A binder for the PemK-like protein must cover a largely helical surface on which aliphatic and aromatic side chains lie among charged ones. The chemical problem is to bury nonpolar groups without leaving polar ones short of partners. All structures and binding effects described here are computed rather than measured, and may be mistaken.

The target sequence is MTIQNKQILKASKNFEKVHSTFKNNNKFRFLPNWLEKESNLFLSETQNTSKSYNVLKRGSLIFVDFGINIGSELSNRHWAVVLNKNDSPKSRNLTVLPISSKEKKFSVMIDEVIQQKSKRFLLPILDKIGFDYFPIIHYALTEITPFDLGSAEEIYQEFLIQYGDAYNSESAKEIYDNGAGMEKVENTNRKLKDLVNHYQRFNKISYAKCDQIKTISKDRIIYINELDPCGKIKVSDETLDRIDEKLKELYLKN

The starting binder, a three-helix minibinder of 66 residues, is MDFEELFAKFFAALRRFMDNPTEDNKEELMEVFEELFKKFGLDNPDFIDSFKAVLEFLKSSTEDDQ

Backbone model:
Amino acid sequence: MTIQNKQILKASKNFEKVHSTFKNNNKFRFLPNWLEKESNLFLSETQNTSKSYNVLKRGSLIFVDFGINIGSELSNRHWAVVLNKNDSPKSRNLTVLPISSKEKKFSVMIDEVIQQKSKRFLLPILDKIGFDYFPIIHYALTEITPFDLGSAEEIYQEFLIQYGDAYNSESAKEIYDNGAGMEKVENTNRKLKDLVNHYQRFNKISYAKCDQIKTISKDRIIYINELDPCGKIKVSDETLDRIDEKLKELYLKN
Amino acid sequence: MDFEELFAKFFAALRRFMDNPTEDNKEELMEVFEELFKKFGLDNPDFIDSFKAVLEFLKSSTEDDQ
Repeated sequence: MTIQNKQILKASKNFEKVHSTFKNNNKFRFLPNWLEKESNLFLSETQNTSKSYNVLKRGSLIFVDFGINIGSELSNRHWAVVLNKNDSPKSRNLTVLPISSKEKKFSVMIDEVIQQKSKRFLLPILDKIGFDYFPIIHYALTEITPFDLGSAEEIYQEFLIQYGDAYNSESAKEIYDNGAGMEKVENTNRKLKDLVNHYQRFNKISYAKCDQIKTISKDRIIYINELDPCGKIKVSDETLDRIDEKLKELYLKN
Repeated sequence: MDFEELFAKFFAALRRFMDNPTEDNKEELMEVFEELFKKFGLDNPDFIDSFKAVLEFLKSSTEDDQ
């Protein structure tokens, strides 16, 4: 066993002791989860994975796993405000301001509760449930027996215009016969429920911590699923102006 | 109600809720959703409750609307 292998084993024993001693601590109770995630991220770096990242705009809100860090450095999962003016798919890093529910010196209040901001982005995702059903209705109308859509006629025509060219009657017949459309609805609903469970927790007035500016890897960003509006939700321009003023106060000569 | 007509009714109720997420439109959508699920034999109370929770979260209140 090399000296470096003994150092890794000793660190593992220290982590175990810290976690077992402080199981109820708000930071160290999550140490095993973070260590496993961090180790997997390091392994991914050795595997020549994709180098394309989402592009985030200044003022975007992202949910970040800051991990378990030293002393009073920020740890755990927090929302954060993106500060970068120019981001690209090739850039791995972002500079951000973490968000907290506690008002502190040099904090800037976020213009709206994150829970409320999320509703405007999650509501349109219900359209995907309508899309899941479109092949079934279209197949029935065109290949089985026409029926009166009644009040649904305008909505069907919208879907026909938007999705009709992508229609495949063999696939639609299979979905119709096997009820697979309900399975798609169940999957979409489960993804939406996971997002609701996530966003409903962020129902307090929040503050950007301008004295805790950080550069992070985009690999720390948590997306609940592919429907998650994380990174698309933004603070207002007025909030960004107040952040700019506070950052000038804290870090710049003028 | 015929299977196909029930899907068409679901489309309409879903669009009405998306356009105007009121309590009345939520209740209409839930009624159609539950009927549709019973018709398929996929009567899963946990799934029905889950969809209701999604709609309840997305529903606007009259105080929040303008």

Each design is compared with the parent sequence, the best found up to that point. Replacements are always in the binder, and residues numbered above 100 belong to the target.

Under E4D and F33N, the predicted interface becomes much weaker. In the parent sequence, Glu4 of helix 1 rests on the target's Ala140 and Phe147 and hydrogen-bonds to Tyr176, while Phe33 of helix 2 only grazes Val185. The variant has no reliable bound structure, so the shorter acid and the lost ring cannot be judged separately.

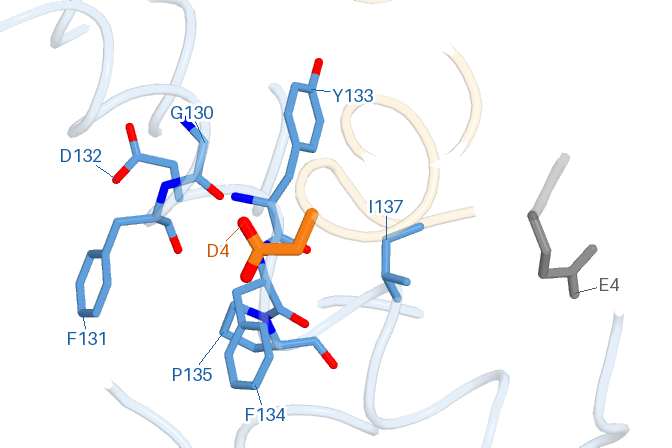
E4D, with the variant overlaid on the earlier pose near Tyr133, Phe134 and Ile137; old side chains are gray, new ones orange and target residues blue. The close-ups each come from a single predicted structure, whose polar contacts are dashed; the text goes by what most predictions agree on, which may be fewer bonds.

F47L is expected to weaken binding. Phe47 in helix 3 spans the target's Val185, Glu186 and Asn189, whereas leucine holds only Asn189, through packing and a backbone hydrogen bond. The binder shifts and Glu4 leaves Ala140 and Phe147, suggesting that the broad ring helps seat even the distant first helix.

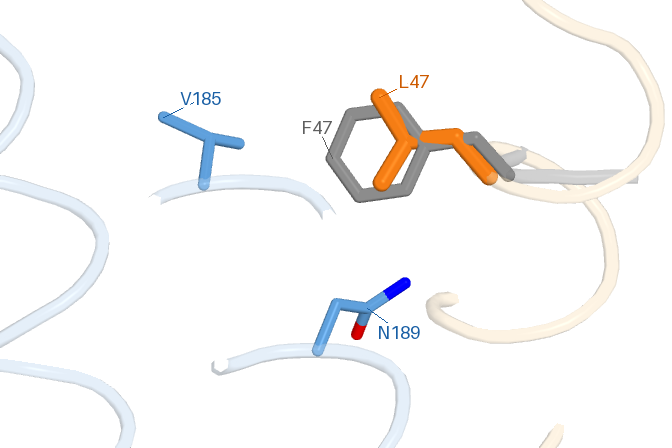
F47L near Val185 and Asn189, with the old binder overlaid on the new pose.

For F57I, the predicted result is far poorer binding. Phe57 in helix 3 lies against the target's Gln115, Lys119, Val196 and Gln200, and with isoleucine no convincing complex forms. A shorter, branched side chain probably cannot bridge these residues as the flat ring does.

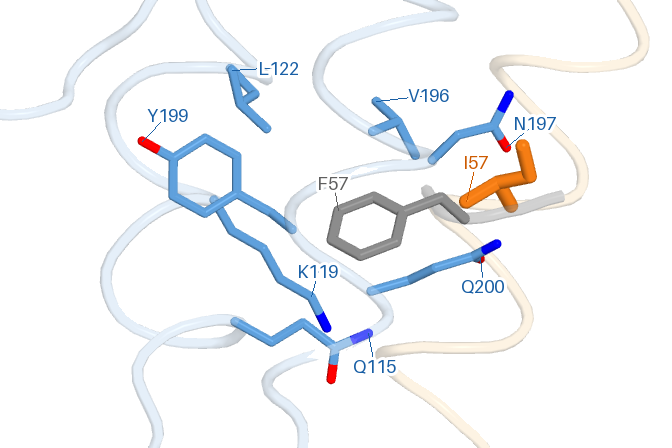
F57I among Gln115, Lys119, Val196 and Gln200.

Under L36E and F51H, computed affinity drops sharply. Leu36 in helix 2 packs against the target's Tyr133 and Met182, and Phe51 in helix 3 against Ile129 and Asn189. The variant finds no dependable placement. Both replacements bring polar groups to mostly nonpolar contacts, and either could be costly to bury.

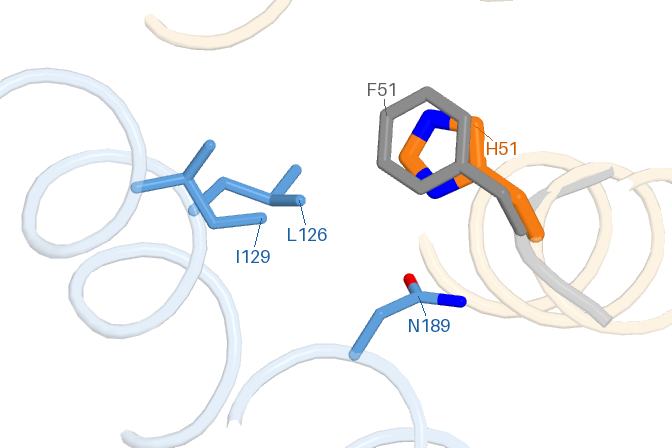
F51H beside Leu126, Ile129 and Asn189.

The S50N variant is predicted to outperform the parent sequence. Ser50 in helix 3 scarcely reaches the target's Asn189 and Lys193, but the longer asparagine settles against Lys193. Further along, Phe57 gains a backbone hydrogen bond to Lys119 and Leu58 packs on the same lysine, although Leu36 loses Tyr133. Helix 3 appears better seated, and S50N is carried forward.

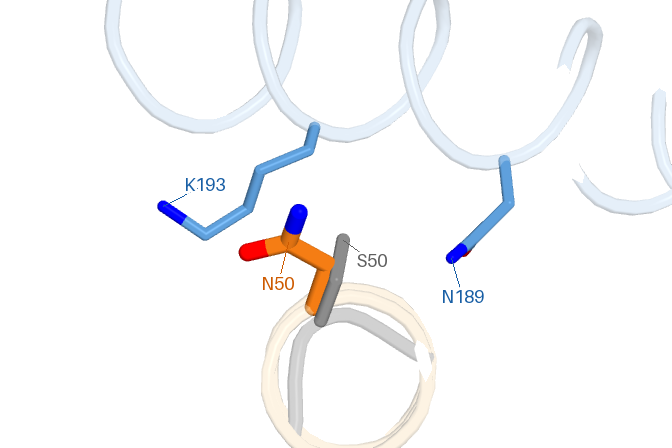
S50N beside Asn189 and Lys193.

Introducing F7A and F37Q raises the predicted affinity. Phe7 in helix 1 covers the target's Tyr133, Ile136 and Ile137, while alanine touches only Leu141. In helix 2, Phe37 merely brushes Met182, whereas glutamine hydrogen-bonds to Tyr133. Removing one ring may give the amide access to that tyrosine, though neither replacement is tested alone. Both join the parent sequence.

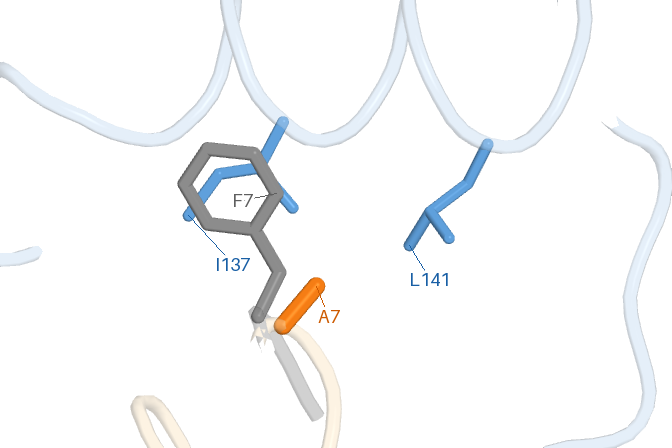
F7A near Ile137 and Leu141, with the old binder overlaid on the new pose.

Under A8D, the modelled interface becomes much weaker. Ala8 in helix 1 sits lightly against the target's Leu149 and Ala152. Aspartate presses on Ser151, Ala152 and Ile155, and the binder's Arg15 loses its salt bridge to Glu158. The added contact probably does not repay the cost of placing a carboxylate against a largely nonpolar surface.

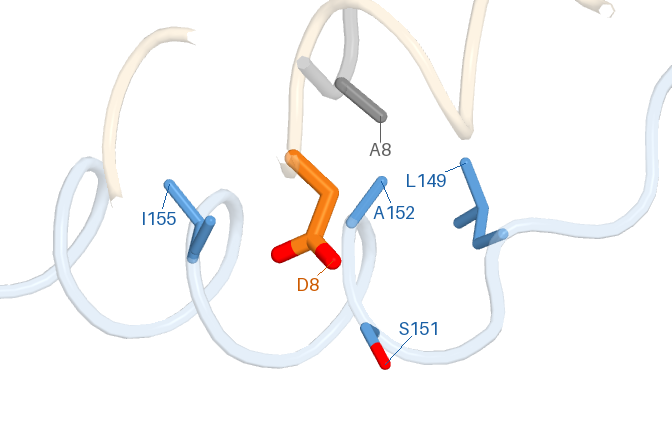
A8D among Leu149, Ser151, Ala152 and Ile155.

P21W with F51T is expected to weaken binding greatly. The loop residue Pro21 just reaches the target's Leu123, and Phe51 packs on Asn189; the variant cannot be placed with confidence. Both designs that remove Phe51 fare badly, hinting that its ring matters, but exchanging a rigid proline for bulky tryptophan could also disturb the fold.

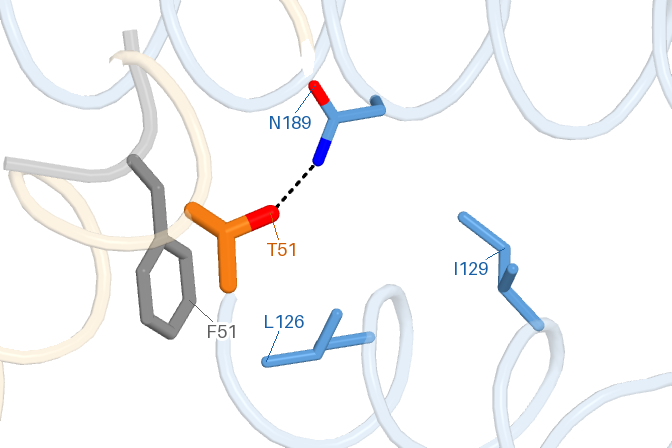
F51T beside Leu126, Ile129 and Asn189.

For F10D and A12S, the prediction is far poorer binding. In helix 1, Phe10 rests on the target's Tyr133 and Ala12 skims Ala152 and Ile155. No trustworthy complex emerges. Trading an aromatic contact for a charge is the more drastic change, although the serine may contribute.

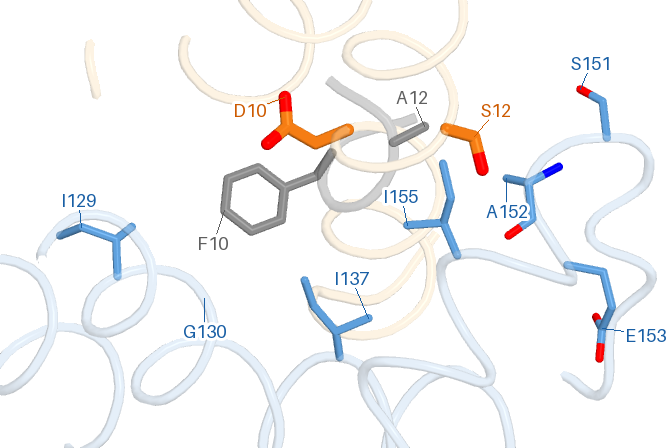
F10D and A12S near Ile129, Ile137, Ala152 and Ile155, with the variant overlaid on the earlier pose.

Under K39G, predicted affinity holds steady. Neither lysine nor glycine at this position in helix 2 keeps any lasting contact with the target, which plausibly explains the tolerance. The parent sequence retains Lys39.

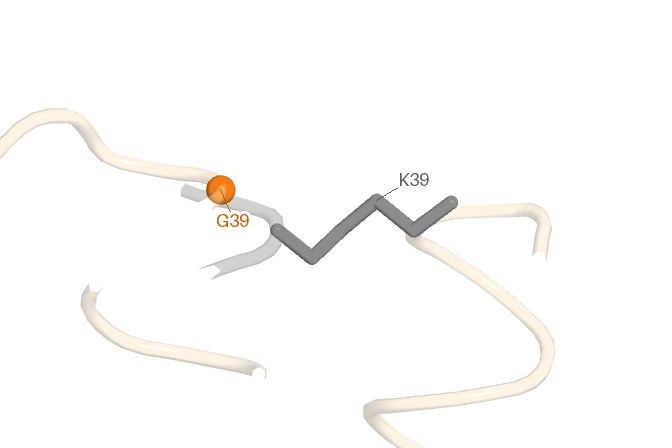
K39G, with no target residue close enough to be drawn.

The variant with E4Q and F40M performs better than the parent sequence in the prediction. Glu4 by now touches only the target's Phe147; neutral glutamine also reaches Ala140 and hydrogen-bonds to the backbone of Thr145, which can accept a hydrogen from an amide but not from a carboxylate. At position 40 in helix 2, methionine keeps the phenylalanine's contacts with Tyr133 and Met182 but gives up Ile136 and Tyr176. Ala7 also gains Ile137. The credit cannot be divided, and both replacements are kept.

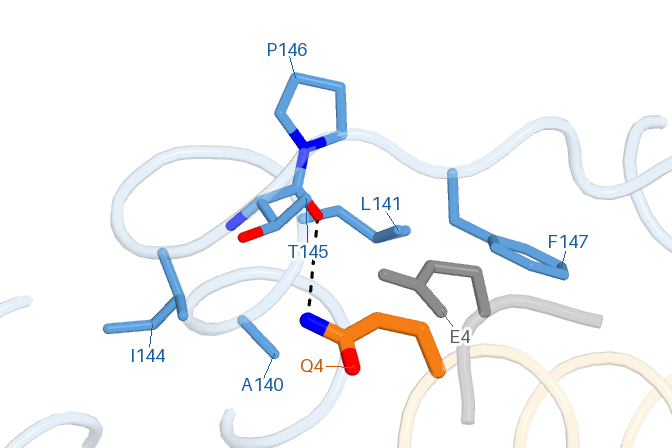
E4Q beside Ala140, Thr145 and Phe147.

Introducing F11Y leaves the computed affinity about the same. Phe11 in helix 1 nestles among the target's Gly130, Ile137, Ile155, Tyr156 and Phe159. Tyrosine keeps Gly130 and Ile137, exchanges the others for Phe134 and Tyr163, and hydrogen-bonds to the backbone of Gly130 and Phe134. These bonds may only offset the burial of its hydroxyl, and Phe11 stays.

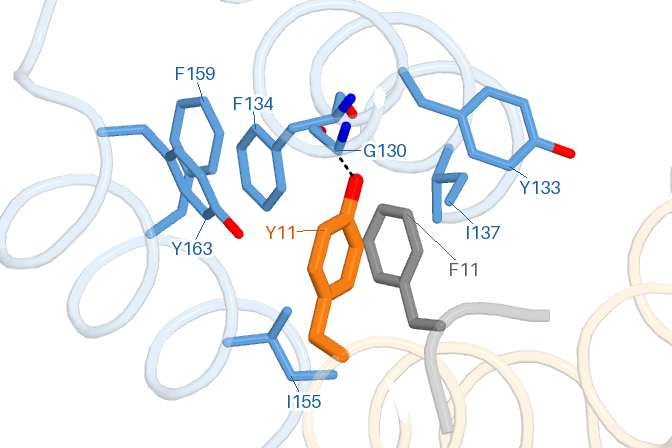
F11Y among Gly130, Phe134, Ile137, Phe159 and Tyr163.

Under F3K and V54I, the predicted interface is neither stronger nor weaker. Phe3 in helix 1 covers the target's Ile136, Ile137, Ala140 and Tyr176, while lysine makes no stable contact. At position 54 in helix 3, isoleucine keeps Leu192 and Lys193 but trades Val196 for Asn189, and the binder shifts. The contacts do not explain why losing the ring costs so little. Neither replacement is adopted.

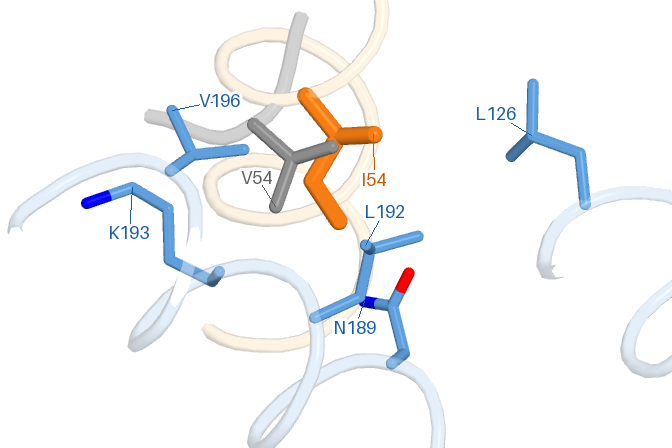
V54I near Asn189, Leu192, Lys193 and Val196.

F11L is expected to weaken binding. Leucine reaches only the target's Phe134 and Phe159, abandoning Gly130, Ile137, Ile155 and Tyr156, and the binder's Phe3 slips off Ile136 and Tyr176. Since tyrosine is tolerated here, this pocket seems to need the size and flatness of an aromatic ring.

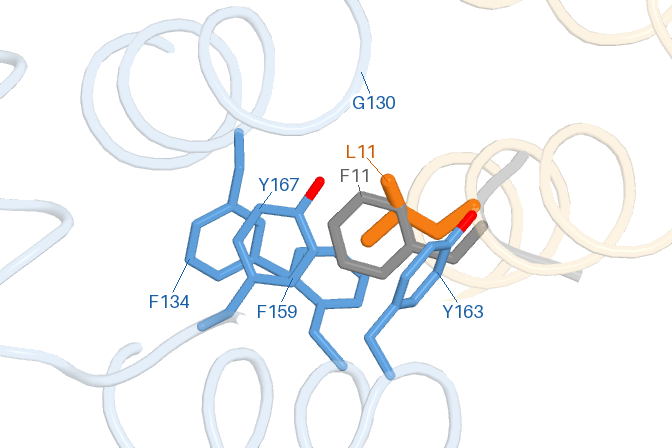
F11L near Gly130, Phe134 and Phe159, with the old binder overlaid on the new pose.

For Q4V and L14Q, the computed outcome is poorer binding. Valine keeps the target's Ala140 and Phe147 and adds Tyr176, but cannot hydrogen-bond to Thr145. In helix 1, Leu14 makes only slight contact, whereas glutamine packs on Leu126 and bonds to the backbone of Leu126 and Gly130. Those bonds evidently do not make up for the losses, which include Phe3's hold on Ala140 and Tyr176; either replacement may be responsible.

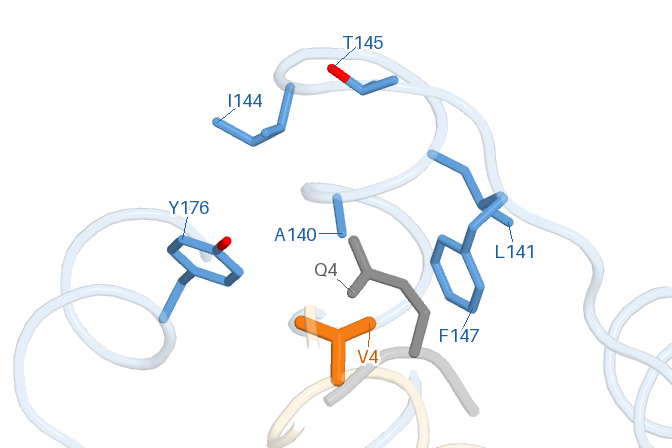
Q4V beside Ala140, Thr145, Phe147 and Tyr176.

Under F3Y and M18L, predicted affinity goes down. Tyr3 gives up the phenylalanine's packing and only grazes the target's Ile137. At position 18 in helix 1, leucine keeps Leu126 and Asp127 but swaps Pro124 for Leu123, which the binder's Phe17 loses. Because the design with Lys3 sheds the same packing without penalty, the lost contacts at position 3 are not a sufficient explanation.

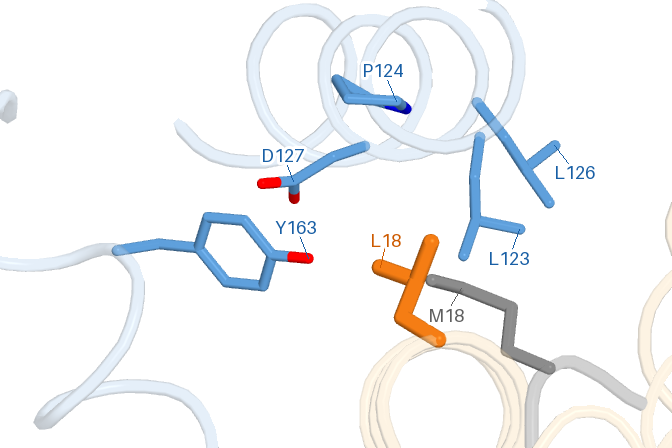
M18L beside Leu123, Pro124, Leu126 and Asp127.

The variant with A7L and F57L is predicted to perform far worse than the parent sequence. Ala7 rests on the target's Ile137, and Phe57 spans Gln115, Lys119, Val196 and Gln200; after the change, no credible bound arrangement remains. Leu7 may crowd its site, but the result also echoes F57I, consistent with a need for the ring at position 57.

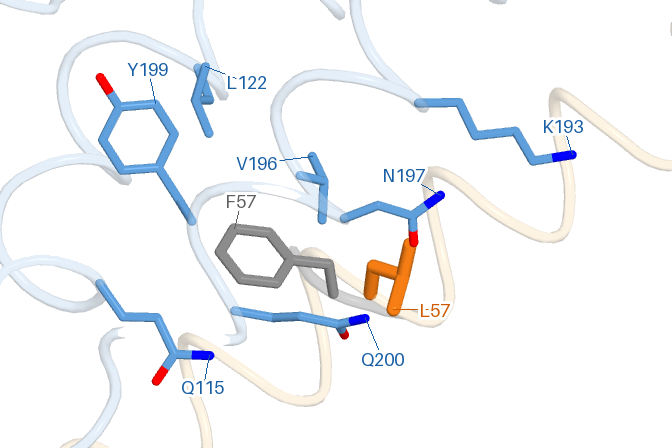
F57L among Gln115, Leu122, Val196 and Gln200.

Introducing M18I and L42R keeps the modelled affinity roughly unchanged. Ile18 holds the target's Leu126 and Asp127 but loses Pro124. In the loop after helix 2, Arg42 preserves leucine's packing on Met182 and adds a salt bridge to Glu186. The effects may cancel, or each may be small, and the parent sequence stands.

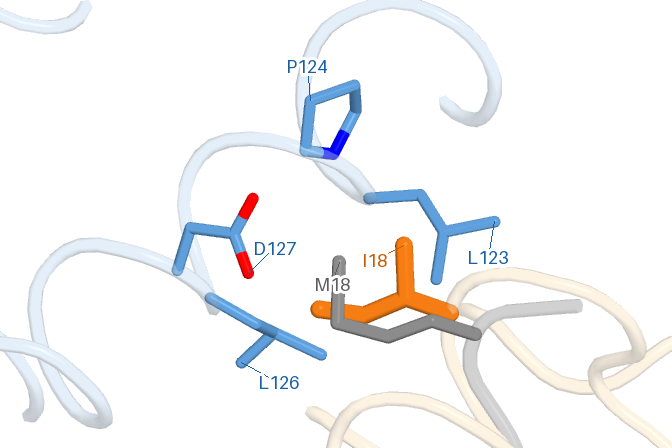
M18I beside Leu123, Pro124, Leu126 and Asp127.

The best design overall carries E4Q, F7A, F37Q, F40M and S50N. It has a confidently modelled interface and is predicted to bind far better than the starting binder.

Its sequence is MDFQELAAKFFAALRRFMDNPTEDNKEELMEVFEELQKKMGLDNPDFIDNFKAVLEFLKSSTEDDQ

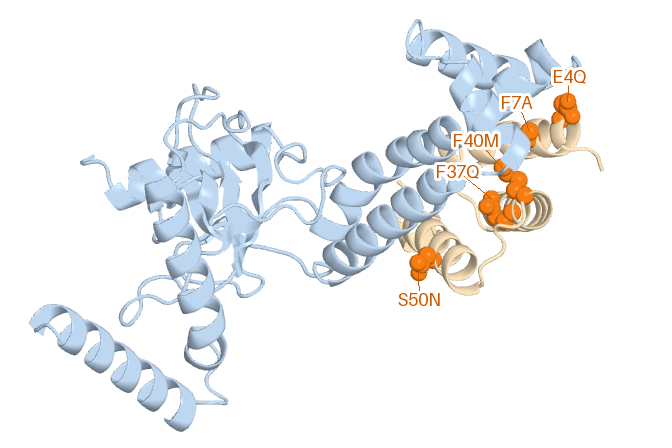
The final complex, with the target pale blue, the binder pale orange and side chains that differ from the start as orange spheres.

The predictions favor a binder that anchors its first and third helices with aromatic rings. The clearest cases are Phe57 across the target's Gln115, Lys119, Val196 and Gln200, Phe47 on Val185, Glu186 and Asn189, and phenylalanine or tyrosine at position 11 beside Gly130 and Ile137. Aliphatic substitutes fare worse at all three. The binder's Phe10 and Phe51 also seem worth keeping, though that evidence comes only from paired replacements.

Around these anchors, the predictions favor neutral amides with a partner in reach: Asn50 against the target's Lys193, Gln4 at the Thr145 backbone and Gln37 at Tyr133. The two glutamines succeed alongside Met40 and Ala7, respectively, so not every ring is needed. Position 8 appears best left small and uncharged, with the binder's Arg15 paired to Glu158. New acids against the target's nonpolar surface are to be avoided, and an added hydrogen bond or salt bridge does not by itself ensure better predicted binding.